# Nanobody replacements against a bacterial DUF2442 domain-containing protein

Target sequence: MFYPIAVKALPSYKLHIEYSDGVIGKLDVSHLVGKGVFAFWNDYHNFEKVYISHNRAIAWSDEIDICPDAAYMEITGKTPHEVFPTLRKELVHA

Starting nanobody, numbered sequentially along the chain: QVQLQESGGGSVQAGGSLRLSCVASGSVFSLGRMDWYRQAPGKQRELVAGITRSGLTSYGDFVKGRFTISRDNAKNTVYLQMDSLKPEDTAVYYCAAPTLSSGSRPGFYWGHGTQVTVSS

Modelled complex:
Amino acid sequence: MFYPIAVKALPSYKLHIEYSDGVIGKLDVSHLVGKGVFAFWNDYHNFEKVYISHNRAIAWSDEIDICPDAAYMEITGKTPHEVFPTLRKELVHA
Amino acid sequence: QVQLQESGGGSVQAGGSLRLSCVASGSVFSLGRMDWYRQAPGKQRELVAGITRSGLTSYGDFVKGRFTISRDNAKNTVYLQMDSLKPEDTAVYYCAAPTLSSGSRPGFYWGHGTQVTVSS
Repeated sequence: MFYPIAVKALPSYKLHIEYSDGVIGKLDVSHLVGKGVFAFWNDYHNFEKVYISHNRAIAWSDEIDICPDAAYMEITGKTPHEVFPTLRKELVHA
Repeated sequence: QVQLQESGGGSVQAGGSLRLSCVASGSVFSLGRMDWYRQAPGKQRELVAGITRSGLTSYGDFVKGRFTISRDNAKNTVYLQMDSLKPEDTAVYYCAAPTLSSGSRPGFYWGHGTQVTVSS
């Protein structure tokens, strides 16, 4: 099982993220800026306050976060079935 | 919430080509990864291709260079160019996108599917 262990904001709405399995990468979230709850990021100091939450989410508040599994797949290019063997079975029966 | 709409399916003779499109709307809650899956009657749904927002691609083993996934981020659209089609490629092709929601496992949004039929 993998989960994020560290995150920090980089310039240009990028995140440096480290996972428990040793994966490290950058995630570009600039396409979300200003949309819905991510209007919060319009002040860049708000974006810089990213943290790993108690629930192991990549978060800016209790109300603003991104899915760490989606981030992992974006960073690695891996497909859901490569990452989650049990999800592979679920996709077959969906 | 993301909505996915496939298009471009149809009938073609073996050796022919088709281009599938998947348009995503409401992608505010998506990091932008989109995948193509297919399911033939009586068979398991299987990965065809996937592409990250940044352009990293992956393909199912059966593709063997015959299909190419690409994207246009400005249009929230992903394409599957299918060349050298074989009768065994006959299936319903589904577009899928992981959700942005927090939690231990991603959810997925699925399109309704588009039929591809390849006759010998």

All structures and binding outcomes here were predicted computationally, not measured.

## L56F

Binder L56, in CDR2, lay against target G77. With phenylalanine there, the variant came out behind the starting design, which served as the reference, in the prediction. F56 still met G77, and binder R33 gained a backbone hydrogen bond to target E74, so the contacts did not explain the setback.

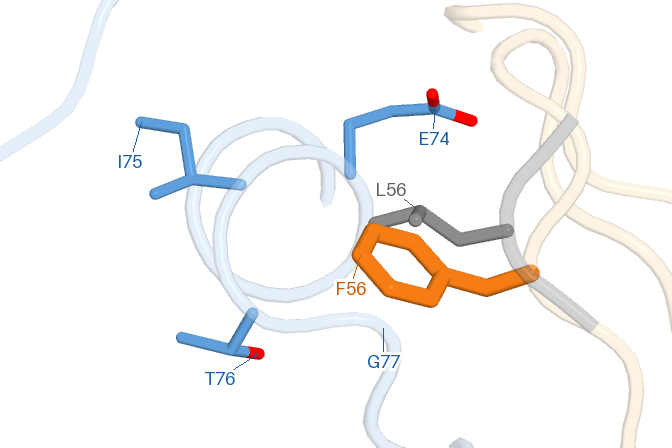
L56F near target E74, I75, T76 and G77, with the old side chain gray, the new one orange and target residues blue. Throughout, dashed lines are the polar contacts of just the one model drawn; some don't hold up in repeat predictions, and the text doesn't count them.

## S30G

In CDR1, binder S30 made a backbone hydrogen bond to target H31. Glycine left the prediction essentially unchanged and was not kept. G30 only grazed target H31 and L32, suggesting that neither the serine side chain nor that bond mattered much.

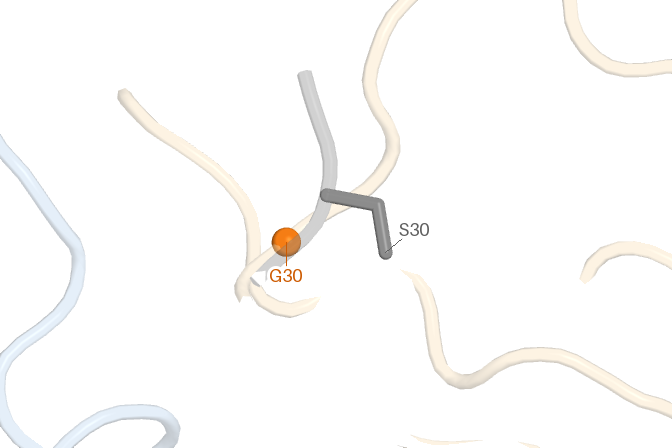
S30G, with no target residue close enough to be drawn.

## D35Y

Binder D35, at the end of CDR1, just brushed target P80. The predicted effect of tyrosine was strongly negative. The variant could not be placed reliably on the target, perhaps because the ring needed more room than this position offered.

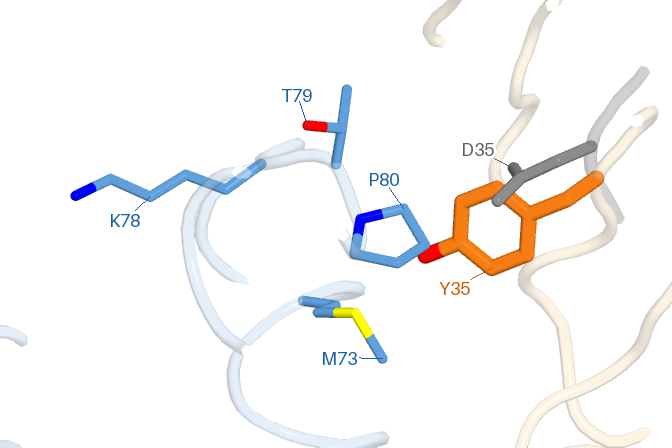
D35Y beside target M73, K78, T79 and P80.

## T52S

Binder T52, in CDR2, rested against target E74. The serine variant fell behind the reference in the prediction, and its binding mode was uncertain. Serine retains the hydroxyl but lacks the methyl group, so the fit against E74 may have depended on threonine's particular shape.

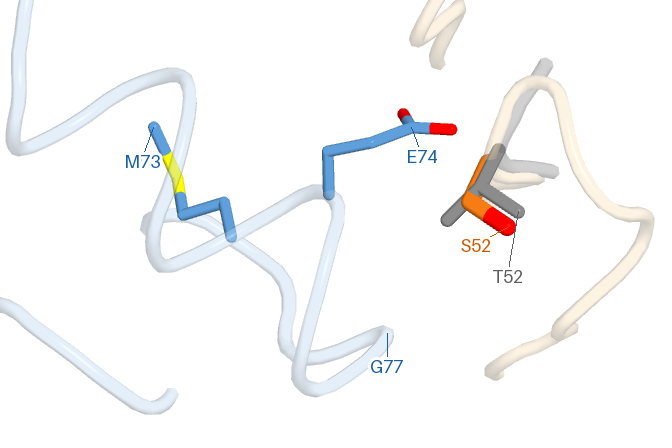
T52S with target M73, E74 and G77.

## L31R

Binder L31, in CDR1, sat against target L27, A70 and A71. Arginine put the variant far behind in the prediction. No dependable pose emerged, and a likely cause was the cost of burying a long, charged side chain in this nonpolar patch.

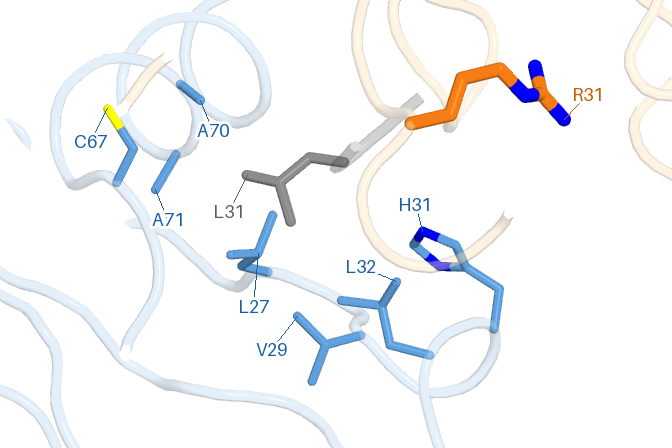
L31R laid onto the earlier design's pose, with target L27, H31, L32, A70 and A71 among the residues drawn.

## P98V+T99L

In CDR3, binder P98 contacted target M73, while T99 only skimmed target A70. This variant came out far ahead in the prediction and became the reference.

The pose shifted: V98 met both A70 and M73, and L99 lightly touched target C67 and A70. Binder F29 gained target L32 and F38, and binder R33 gained M73. Binder S30 lost its bond to target H31, and binder L31 lost target L27 and A70. Better overall nonpolar packing was a plausible cause, but neither replacement could be credited alone.

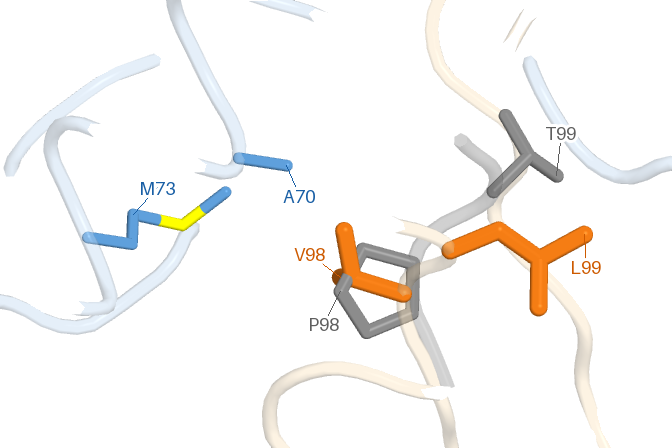
P98V+T99L beside target A70 and M73.

## L100Y

Binder L100, in CDR3, leaned on target A70 and shared a backbone-to-backbone hydrogen bond with target C67. Tyrosine had a negative predicted effect. Y100 kept both contacts, reached target L27 and H31, and packed against and hydrogen-bonded to target E74. Binder S54 also bonded to E74. The added contacts did not account for the result, although a partly nonpolar site may have suited leucine better than a polar-tipped ring.

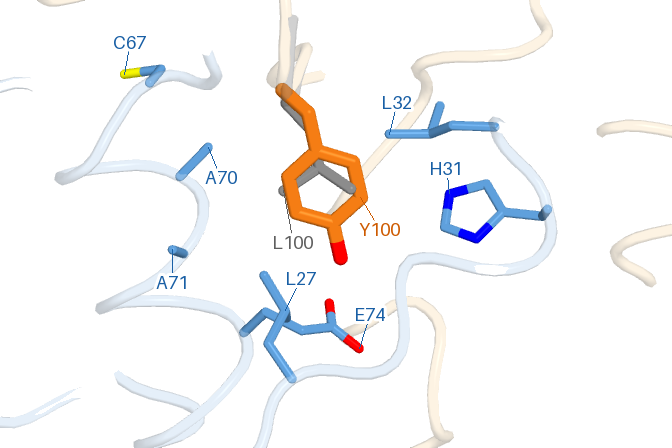
L100Y among target L27, H31, C67, A70 and E74.

## R53K+L100K

Binder R53, in CDR2, lay against and hydrogen-bonded to target H31, and its backbone bonded to target E74. Binder L100 held target C67 and A70. With lysine at both positions, the prediction placed the variant far behind, and no trustworthy pose was found. Losing arginine's flat guanidinium group, putting a charge beside A70, or both could have been responsible.

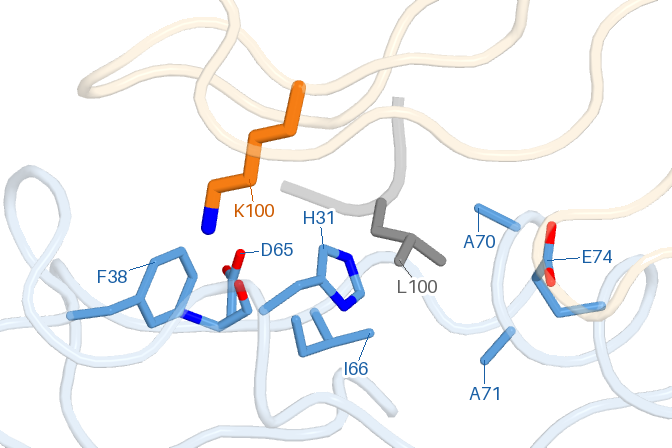
L100K laid onto the earlier design's pose, with target H31, F38, D65, A70 and E74 among the residues drawn.

## G107N

Binder G107, in CDR3, had no stable contact with the target. The predicted effect of asparagine was neutral, and the reference stood. N107 formed no lasting contact either, consistent with a position outside the working interface.

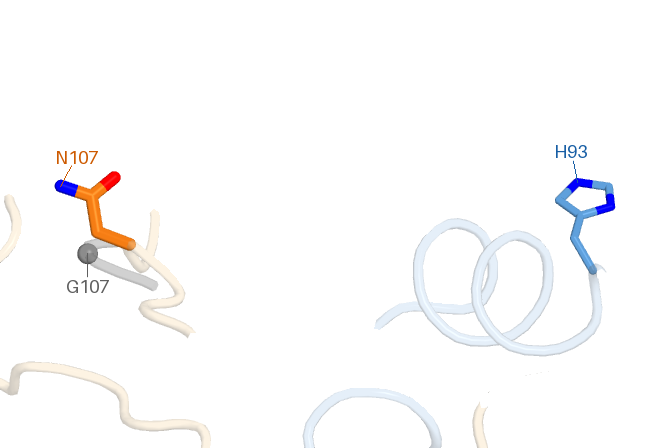
G107N with target H93.

## S30L

In the reference, binder S30 made only glancing contact with target L32. The leucine variant came out ahead in the prediction and was carried forward. L30 brushed target L32 and F38, while binder F29 lost F38 and framework residue Y37 lost target H81. Leucine may have suited these hydrophobic neighbors better than serine or glycine, but such light contacts made that explanation tentative.

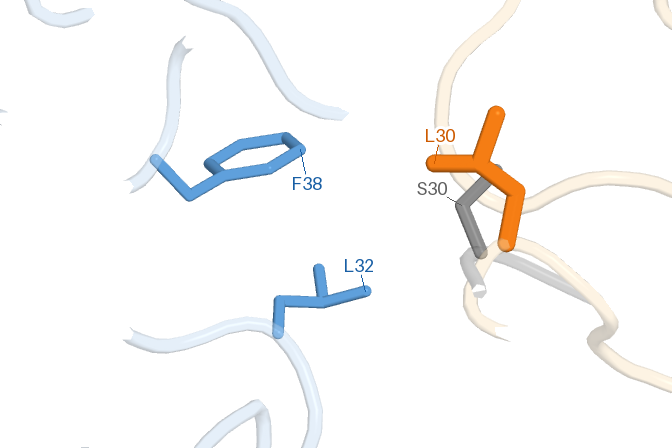
S30L near target L32 and F38.

## L30A+T52Q

Binder L30 grazed target L32 and F38, and binder T52 sat against target E74. Together, alanine and glutamine had a large negative predicted effect.

In a shifted pose, A30 brushed only L32, while Q52 packed against E74 and hydrogen-bonded to its backbone. Binder F29, D35 and Y37 picked up target F38, P80 and H81, respectively. However, binder R33 lost target T79, binder R53 lost its backbone bond to E74, and binder L56 left target G77. The longer glutamine may have displaced CDR2, though its effect could not be separated from the loss of leucine.

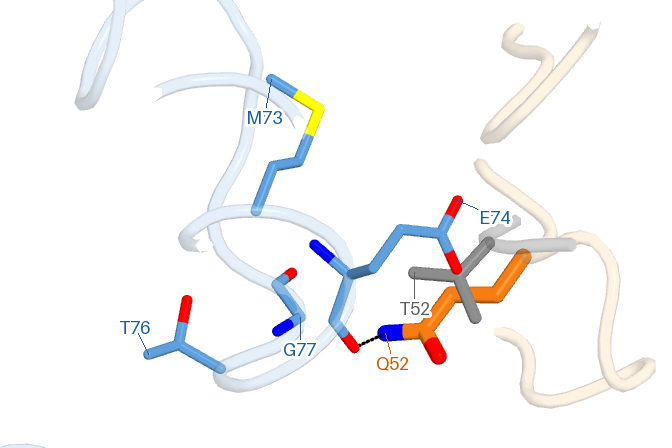
T52Q beside target M73, E74, T76 and G77.

## D35Q+V98L

Binder D35 was in marginal contact with target P80, and binder V98 lay against target A70 and M73. The variant with both replacements trailed the reference in the prediction. Q35 packed against P80, and L98 kept valine's partners. The contacts revealed no obvious defect, although either larger side chain might have fitted less comfortably.

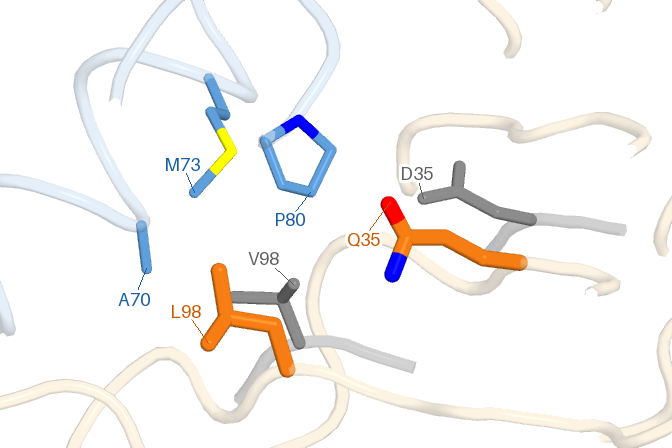
D35Q+V98L with target A70, M73 and P80.

## F108A

Binder F108, in CDR3, rested on target P80. Alanine made no appreciable difference to the prediction and was not adopted. A108 had no persistent target contact, but binder P106 now met P80, which may have compensated for the missing ring.

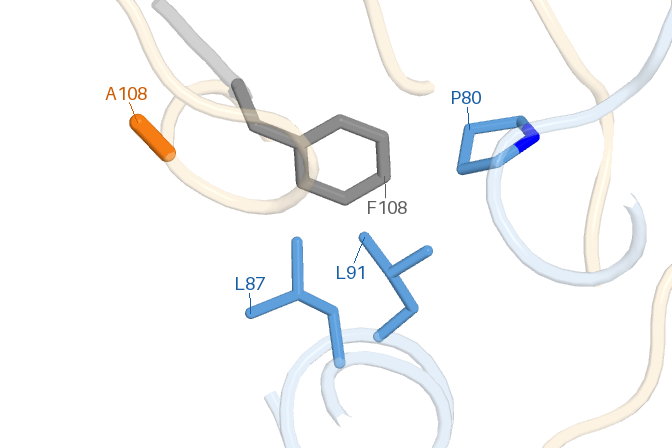
F108A near target P80, L87 and L91.

## T52I

Binder T52 contacted target E74, with nearby binder L56 against target G77. The predicted effect of isoleucine at position 52 was negative. I52 reached both E74 and G77, but L56 lost its contact. With serine also behind, threonine's intermediate size seemed to suit this spot.

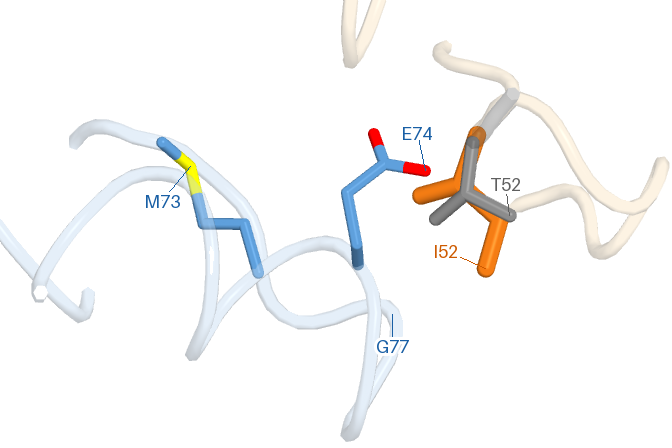
T52I with target M73, E74 and G77.

## D35S

Binder D35 lay at the fringe of target P80. The serine variant came out level in the prediction, so aspartate stayed. S35 made no consistent target contact. Alongside the tyrosine and glutamine variants, this suggested that the position needed to stay small more than it needed a charge.

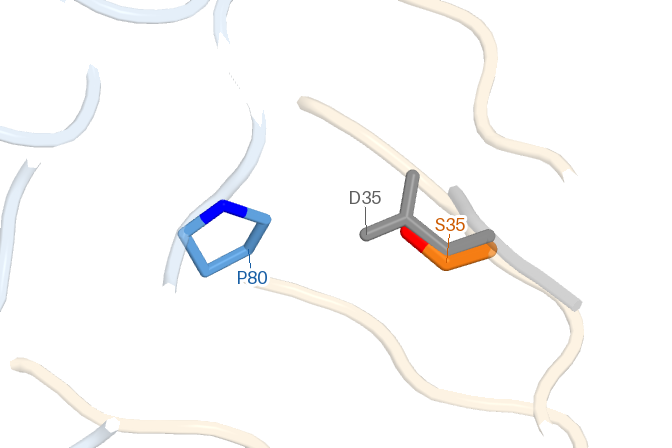
D35S beside target P80.

## G32N+T52K

Binder G32, in CDR1, scarcely touched target E74, against which binder T52 rested. This pair of replacements came out far behind in the prediction.

N32 hydrogen-bonded to E74 and K52 formed a salt bridge with it, but the pose moved. Binder Y37 gained target H81, and binder L100 gained target L32. Binder R33, however, lost its packing against target M73 and its hydrogen bonds with E74 and target K78. Disturbing R33 may have cost more than the new bonds supplied, with neither replacement isolated as the cause.

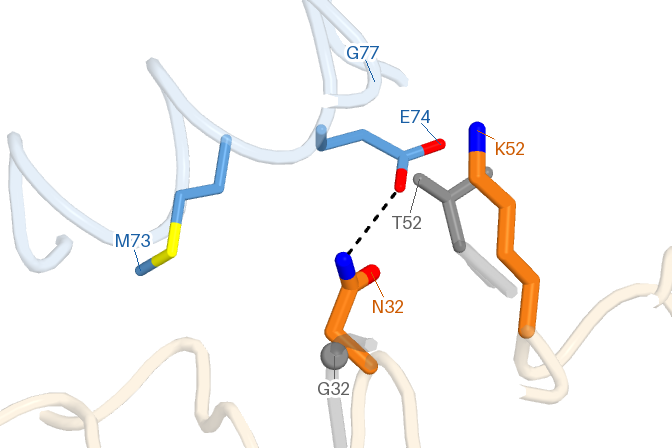
G32N+T52K around target M73, E74 and G77.

## G32R

Binder G32, which only brushed target E74, was next replaced on its own. Arginine's predicted effect was sharply negative.

R32 packed against E74, formed a salt bridge with it and hydrogen-bonded to the backbone of target D28. Binder R33's backbone bond to E74 disappeared, while binder S54 gained one. The backbone bond with target C67 passed from binder L100 to S101, and L100 met target I66. Both variants at position 32 cost R33 its bond to E74, suggesting that glycine provided room or a backbone shape that CDR1 needed.

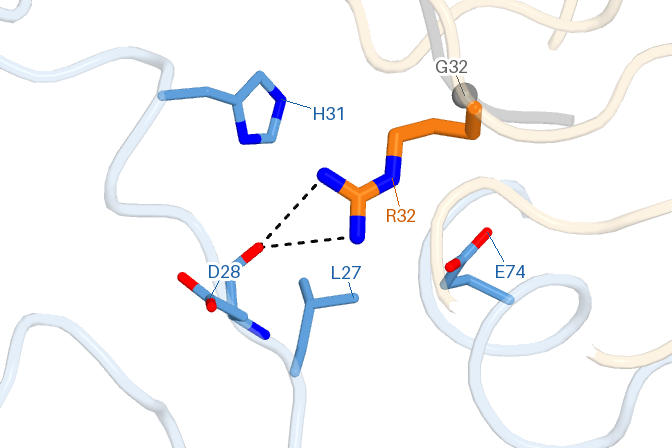
G32R among target L27, D28, H31 and E74.

## S101N+F108A

In CDR3, binder S101 hydrogen-bonded to the backbone of target D65, and binder F108 contacted target P80. The variant tied with the reference in the prediction and was set aside. N101 only grazed target D65 and C67, and A108 had no regular partner. Binder S102 gained a backbone bond to D65 and binder P106 met target F84, while binder R33 lost target T79. Neighboring CDR3 residues appeared able to make up for the lost contacts.

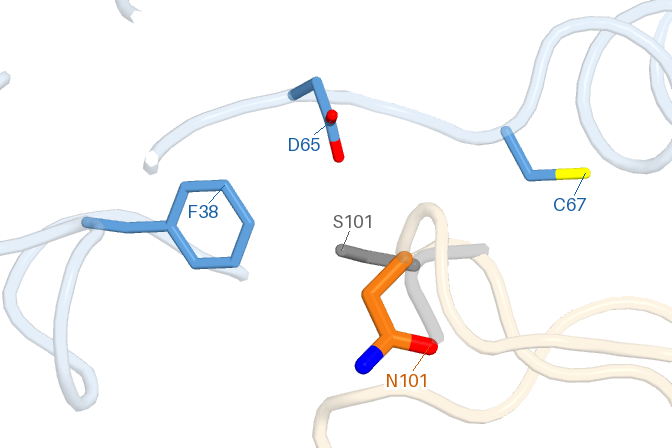
S101N near target F38, D65 and C67.

## R105G

Binder R105, in CDR3, held no sustained contact with the target. Glycine had a positive predicted effect, and this variant became the reference. G105 also stayed clear of the target, and binder R33 lost its contact with target T79. The contacts did not explain the gain; a change in loop flexibility or charge was possible.

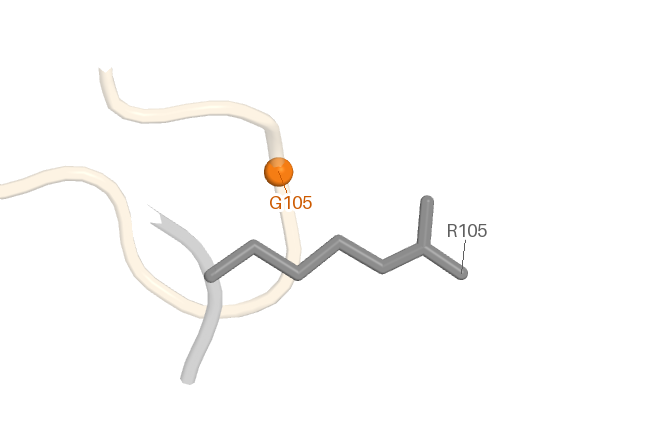
R105G with the old binder laid onto the new pose and no target residue close enough to be drawn.

## The resulting design

The best design carried S30L+P98V+T99L+R105G. It came out far ahead of the starting nanobody in the prediction, with a confidently modelled interface.

Final sequence: QVQLQESGGGSVQAGGSLRLSCVASGSVFLLGRMDWYRQAPGKQRELVAGITRSGLTSYGDFVKGRFTISRDNAKNTVYLQMDSLKPEDTAVYYCAAVLLSSGSGPGFYWGHGTQVTVSS

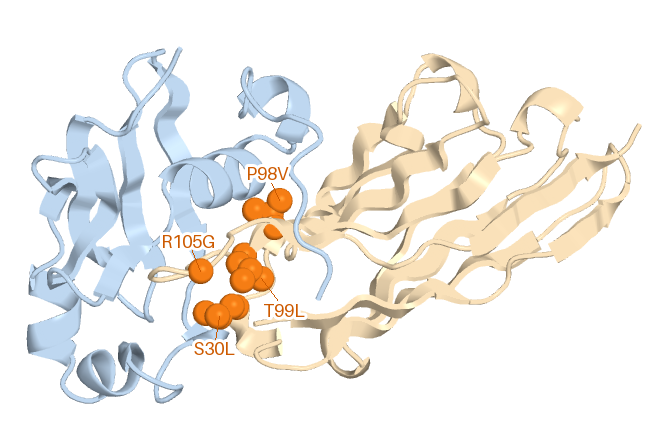
The whole final complex, with the target pale blue, the binder pale orange and side chains that differ from the start as orange spheres.

## What the predictions favored for this target

The predictions favored medium-sized nonpolar side chains around target A70 and M73. Binder V98, introduced together with L99, covered both, while binder L100 met A70 and bonded through its backbone to target C67. In CDR1, binder F29 lay against target L32 and K35, and leucine was preferred at binder position 30.

Around target E74, the predictions favored glycine at binder position 32 and threonine at 52. Binder R33 packed against target M73 and P80 and hydrogen-bonded with E74, G77 and K78, while binder R53 engaged target H31 and E74. Binder L56 covered G77, and framework residues L47, Y37 and W110 extended the interface over target T79, H81, L91 and H93. R33 and these framework residues were never replaced, so their importance was inferred from contacts alone.

Binder positions 101, 107 and 108 tolerated the replacements tried, position 35 accepted aspartate or serine, and glycine was favored at 105 despite making no steady contact. The predictions disfavored arginine at 31, aromatic rings at 35, 56 and 100, and larger side chains at 32 and 52. Every variant that aimed a new side-chain hydrogen bond or salt bridge at target E74 came out behind, so preserving the existing fit there appeared more valuable than adding bonds.